User: A phenylalanine sits amid the helices of my target, a bacterial mobilization protein, in a hydrophobic patch bordered by arginines and lysine. What does a minibinder need at this site?

Target sequence: MTKDKNSNMEKTSRKRPPKTRHIDVRFTEEHYNLIVHNARLSGRSKSTYLHDLGIGHKPSLPMTAEQEEALKGLIGARSELVYVRNALHALPQAERLKLFKRADFMERWLQGISTLIEELSRIRDKFLDML

Starting binder: SNELVEIIKKLFNVLMKVEESGGDDEPYKQEVLDILNKLRDVLKRVRIEEKDRKEFFKQIKEFKKLVKSGEKPLDEIISDVFMLVLDIAAKQFS

A model of the two together, with the target as the first chain:
Amino acid sequence: MTKDKNSNMEKTSRKRPPKTRHIDVRFTEEHYNLIVHNARLSGRSKSTYLHDLGIGHKPSLPMTAEQEEALKGLIGARSELVYVRNALHALPQAERLKLFKRADFMERWLQGISTLIEELSRIRDKFLDML
Amino acid sequence: SNELVEIIKKLFNVLMKVEESGGDDEPYKQEVLDILNKLRDVLKRVRIEEKDRKEFFKQIKEFKKLVKSGEKPLDEIISDVFMLVLDIAAKQFS
Repeated sequence: MTKDKNSNMEKTSRKRPPKTRHIDVRFTEEHYNLIVHNARLSGRSKSTYLHDLGIGHKPSLPMTAEQEEALKGLIGARSELVYVRNALHALPQAERLKLFKRADFMERWLQGISTLIEELSRIRDKFLDML
Repeated sequence: SNELVEIIKKLFNVLMKVEESGGDDEPYKQEVLDILNKLRDVLKRVRIEEKDRKEFFKQIKEFKKLVKSGEKPLDEIISDVFMLVLDIAAKQFS
């Protein structure tokens, strides 16, 4: 690291500490090429790219397979709810109201929407209990 | 956890009553206001971001004003409140 030429500024600003330690890491050829590629895409050297990733990463406990399955289920079921909401929102109000007034249609949709919301709630509660 | 489902069911039931009445809204206005009050109470407990909760509270207040004013047919208001409940449900699981 090139030292800041203004040593008299230590009273008004702090210099970033020099990088004096290193870590040796081996990569397969494939992974090395990927790191080089990603560093270039980010506009950084390999060293800077790895440094930024390493210090920016916040370790977390790994998810169990059960937790991963619950999360996938929650994401999928939420997507179905959002799809239904968006489809209804896309209708003109008069058409939406017409659908809501059809008792045979609405009874079926109420059952489906109620089941979906209940299932979402159970999956979310199960996931939160695992944390 | 089933509180939003119960509100959806109540909204559908009151919509059917309004339809059976031939569009006489006045007898059903208080029932819709009661549903909106219950939705407000449920909204206090729903797990959503506070900015979204504040927006939904504002929408509930506006719907209550529309019911009281009579500016808008009650069946249209009920339809829009049903969509509000779906919006809340979608945010709860985001």

Reply: That residue is the target's F100, and the 94-residue binder meets the site mainly through helices 1 and 4. All structures and outcomes here are computed predictions, so real binding may differ. Each step is compared with the reference, the best design up to that point.

User: Binder F12, in helix 1, rests against target M106 and L110. What does F12I do?

Reply: Computed binding stays about the same. Isoleucine reaches both residues, suggesting that an aliphatic side chain can stand in for the ring. The starting design remains the reference.

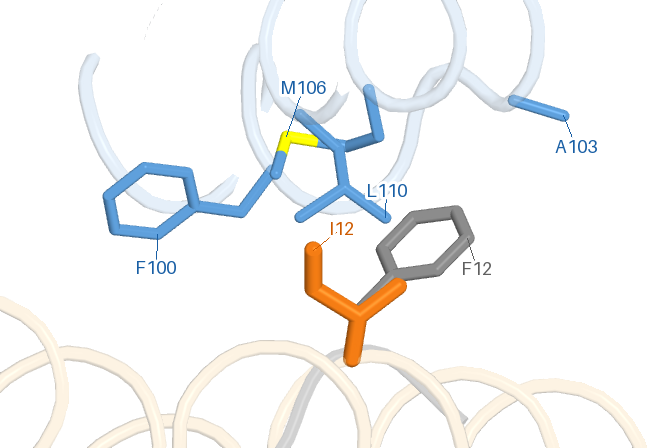
F12I near target F100, M106 and L110, with the old side chain gray, the new one orange and target residues blue. Here and below, any dashes link polar atoms that lie close in one sampled model; the text follows the consensus of the predictions, so the two can differ.

User: Binder I8, a turn away, also contacts target L110. How does I8L fare?

Reply: It is favored by the calculation and becomes the reference. Leucine only grazes target L110 and I113, but binder N2 now meets target I117 and binder F82 meets target W109, while binder R47 stops packing against target R124. The benefit may come from how the surrounding interface settles.

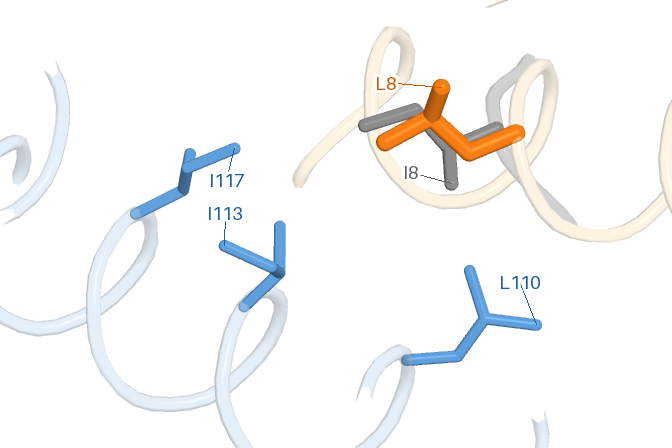
I8L beside target L110, I113 and I117.

User: In helix 4, binder D87 forms a salt bridge with target R85 and a hydrogen bond with H89. What about D87L?

Reply: Computed binding goes down sharply, so aspartate stays. Leucine loses both interactions and merely brushes R85. A hydrocarbon probably cannot satisfy this charged, polar part of the target as a carboxylate does.

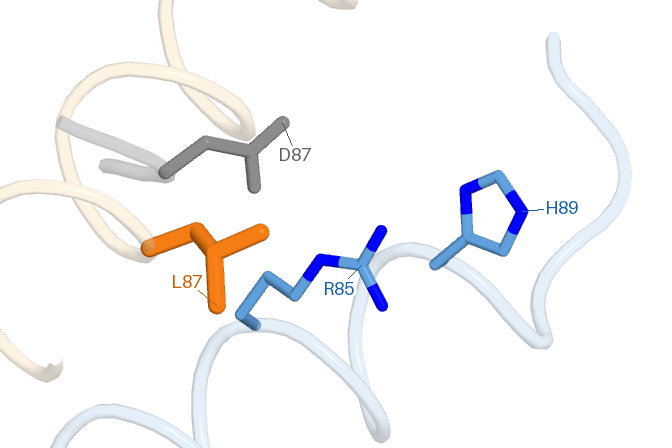
D87L with target R85 and H89.

User: Binder F93 ends helix 4, lying against target R78, L120, S121 and R124. What happens with F93Y?

Reply: The calculation has no clear preference, and the reference stands. Tyrosine keeps those contacts and adds a hydrogen bond to S121, which may only repay the cost of taking its hydroxyl out of water.

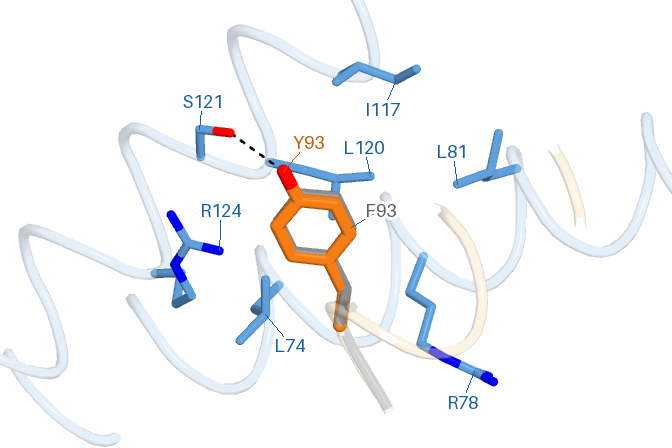
F93Y among target R78, L120, S121 and R124.

User: With L8 in place, binder F12 touches target A103, M106 and L110. What does F12I do here?

Reply: This design is expected to be a stronger binder, making I8L/F12I the reference. Isoleucine keeps M106 and L110 and trades A103 for target F100 and F105. Binder N2 gains a hydrogen bond to target S121, binder A89 takes over its contact with target I117, and binder F82 and L86 leave target W109. Since the same mutation was neutral before, its value seems to depend on the neighboring leucine.

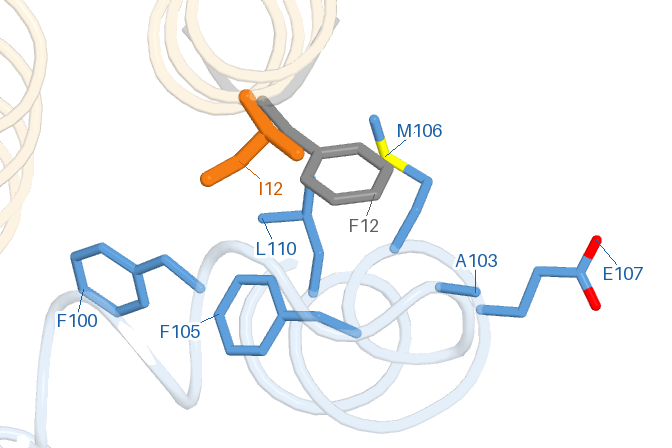
F12I with target F100, F105, M106 and L110.

User: Binder M83, in helix 4, nestles among target R85, L88, H89 and R96. How about M83Q?

Reply: It is strongly disfavored by the calculation, and methionine is kept. No reliable binding arrangement emerges, so there are no new contacts to interpret. Methionine probably fits against the leucine and the nonpolar parts of the other side chains, where a polar amide would be costly to bury.

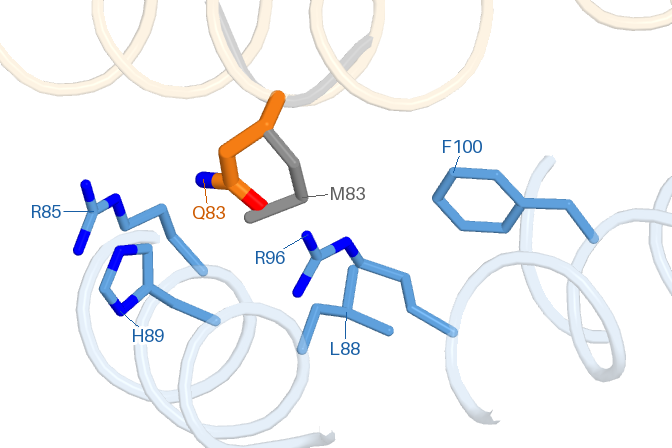
M83Q laid onto the earlier design's pose, with target R85, L88, H89 and R96.

User: Binder E19, in helix 1, lies against target K101 and pairs with its charge. What follows from E19Y?

Reply: A much weaker binder is expected, so the reference holds. The binder docks differently, with tyrosine against target L99. Losing the salt bridge and adding a bulky ring may both unsettle the original arrangement.

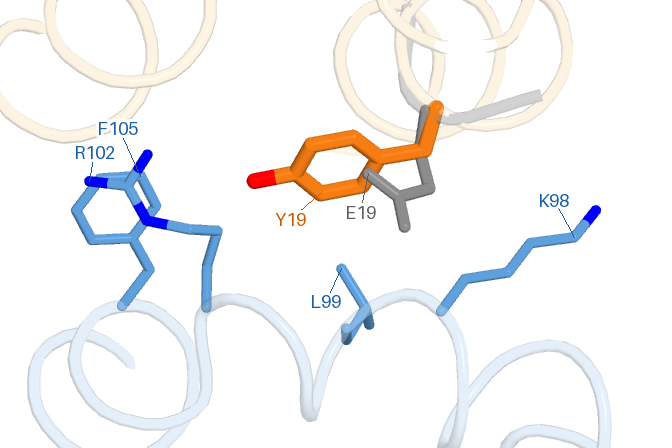
E19Y with the old binder laid onto the new pose, near target K98, L99, R102 and F105.

User: Binder S79, in helix 4, touches target F100. Does S79A matter?

Reply: Computed binding hardly moves, and serine stays. Alanine still meets F100, though binder E76 loses a backbone hydrogen bond to target Q93 and binder D80 loses its salt bridge to target R96. Either small side chain appears to fit beside the ring.

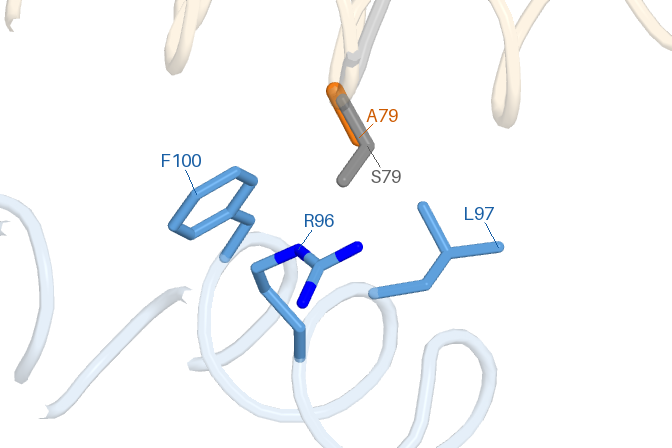
S79A beside target R96, L97 and F100.

User: Binder A90, late in helix 4, makes a backbone hydrogen bond to target R78. What does A90V bring?

Reply: Computed binding goes up, and I8L/F12I/A90V becomes the reference. Valine settles against target L81 and V82. Binder S94 gains a hydrogen bond to R78, while binder M83 loses touch with target R85. The added methyl groups likely cover hydrophobic surface that alanine could not reach.

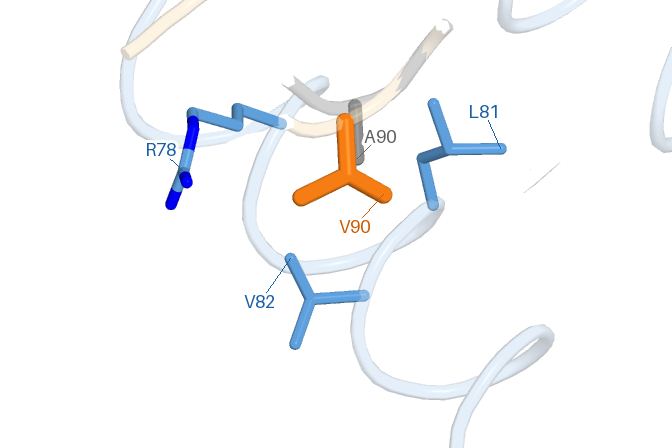
A90V with target R78, L81 and V82.

User: From helix 4, binder F82 reaches target F100, F105, L110 and I113. What is the result of F82L?

Reply: The calculation disfavors it, so phenylalanine remains. Of those partners, leucine retains only F100. Binder L15 and M16 also lose target K101, although binder K9 gains target L110 and binder L86 gains target W109. The larger ring seems better able to span this hydrophobic patch.

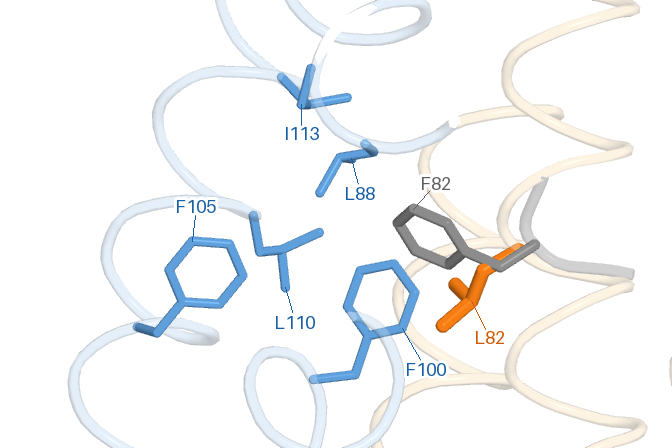
F82L among target F100, F105, L110 and I113.

User: Binder M16, in helix 1, leans on target K101. And M16Q?

Reply: Predicted binding is essentially unchanged, as is the reference. Glutamine makes only glancing contact with target R102 and A103. This position probably lies at the rim, where a polar group can remain in water.

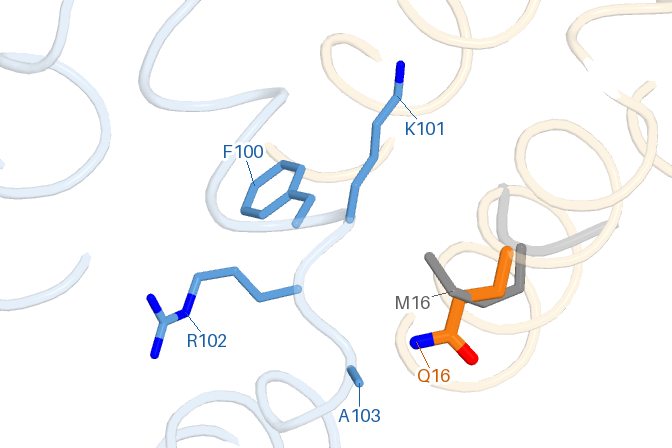
M16Q near target K101, R102 and A103.

User: Binder K10, also in helix 1, has no consistent target contact. What does K10E change?

Reply: The calculation is indifferent, and lysine is retained. Glutamate finds no lasting partner either, so the reversed charge is presumably too far from the target's basic residues to matter.

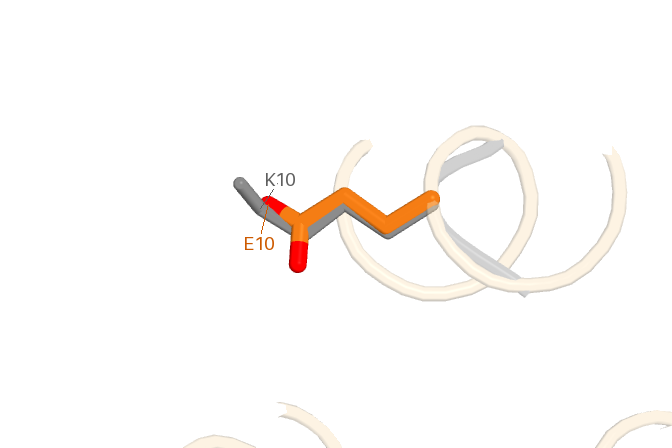
K10E, with no target residue close enough to be drawn.

User: Binder D75, in helix 4, contacts target L97 and K101, forming a salt bridge with the lysine. How does D75E compare?

Reply: It comes out about level in computed binding and is not carried forward. Glutamate keeps L97 and the salt bridge. Binder S79 gains L97 too, while binder F82 loses target I113. Either acid appears able to supply the charge.

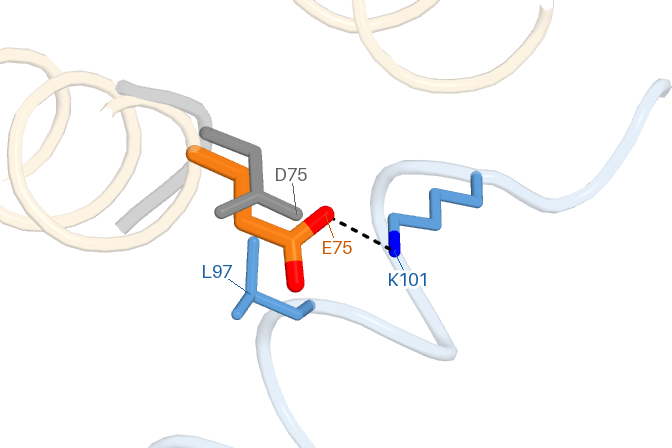
D75E beside target L97 and K101.

User: Binder V81 is in helix 4 but makes no stable contact with the target. What about V81I?

Reply: Expected binding is much the same, and valine stays. Isoleucine also has no regular target partner, probably because this position points away from the interface.

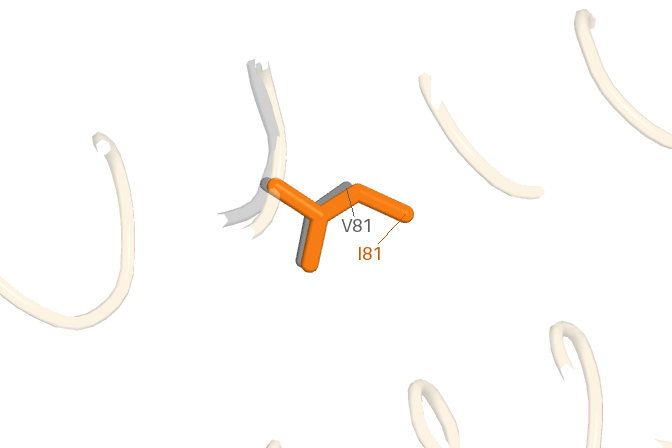
V81I, with no target residue within drawing range.

User: Binder K64, in helix 3, has no persistent target partner. How does K64I do?

Reply: It is neither favored nor disfavored by the calculation, leaving the reference in place. Isoleucine does not engage the target. Binder S94 loses its hydrogen bond to target R78, a change that the local contacts do not explain.

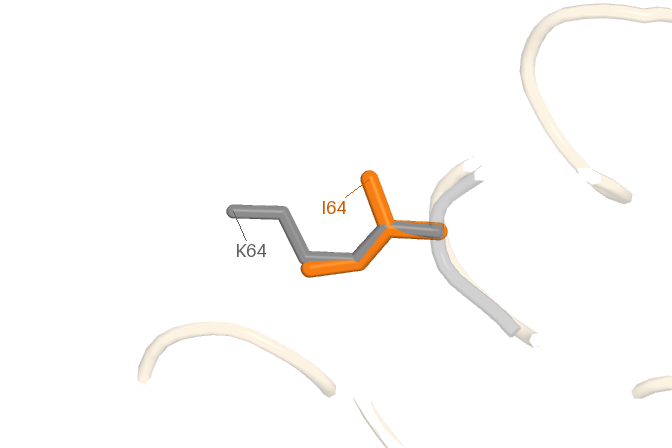
K64I, with no target residue near enough to show.

User: In the reference carrying V90, binder F93 contacts target R78, L120, S121 and R124, with a backbone hydrogen bond to R78. What does F93Y do now?

Reply: Again computed binding holds steady, and phenylalanine is kept. Tyrosine preserves those interactions but makes no hydrogen bond to S121 this time, and binder S94 loses its bond to R78. Both steps suggest that the ring does the work and the hydroxyl adds little.

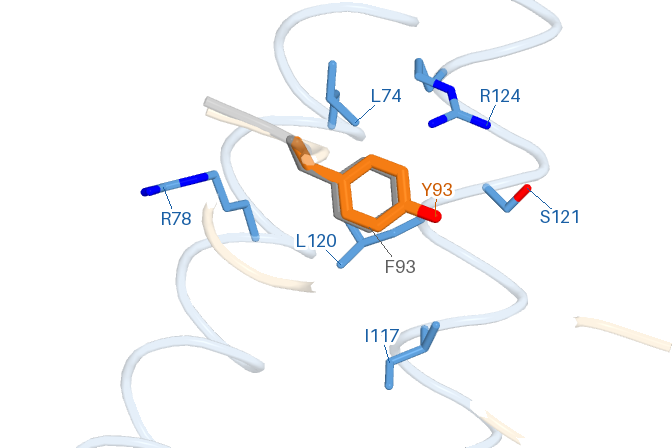
F93Y with target R78, I117, L120, S121 and R124.

User: Binder Q92, in helix 4, only skims target R124. What happens with Q92D?

Reply: A similarly strong binder is expected, so the mutation is not adopted. Aspartate forms a salt bridge and a backbone hydrogen bond with R124. Binder K9 gains target L110, and binder V90 gains a backbone hydrogen bond to target R78 as binder S94 loses its bond there. Competition from water may limit the value of the new charge pair.

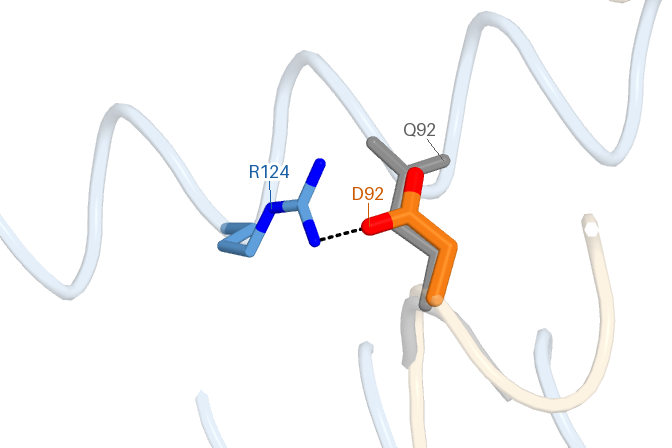
Q92D beside target R124.

User: Which design comes out best overall?

Reply: The one carrying I8L/F12I/A90V. It is expected to be a much stronger binder than the start, and its interface is predicted with confidence.

Final sequence: SNELVEILKKLINVLMKVEESGGDDEPYKQEVLDILNKLRDVLKRVRIEEKDRKEFFKQIKEFKKLVKSGEKPLDEIISDVFMLVLDIAVKQFS

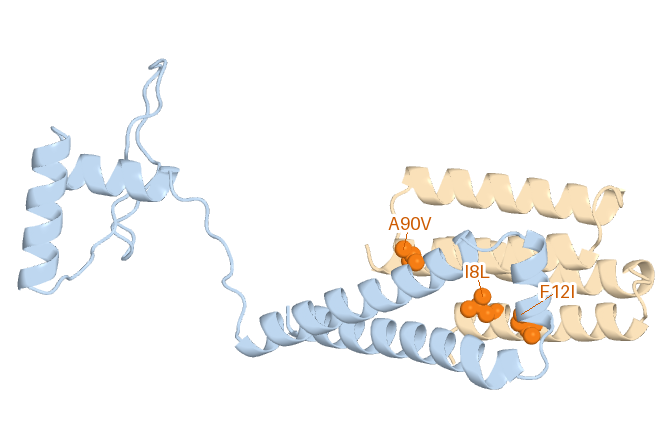
The whole final complex, with the target pale blue, the binder pale orange and the side chains changed by I8L/F12I/A90V as orange spheres.

User: So what does this target want from a binder?

Reply: The predictions favor closely fitted hydrophobic side chains on helices 1 and 4. Leucine is preferred at binder position 8 and, with it present, isoleucine at 12, facing target F100, F105, M106 and L110. Binder position 82 favors phenylalanine across the same patch, 83 favors methionine beside target L88, and 90 favors valine against target L81 and V82. At binder position 93, either phenylalanine or tyrosine serves.

Around that core, the predictions favor acids facing the target's basic residues: binder D87 opposite target R85, and binder E19 opposite target K101, which also pairs with either acid at binder position 75. The changes to avoid are replacing D87 or E19 with a bulky uncharged residue, putting a polar amide at 83 and shrinking the ring at 82. Extra polar bonds at the rim and mutations away from the interface bring little computed gain.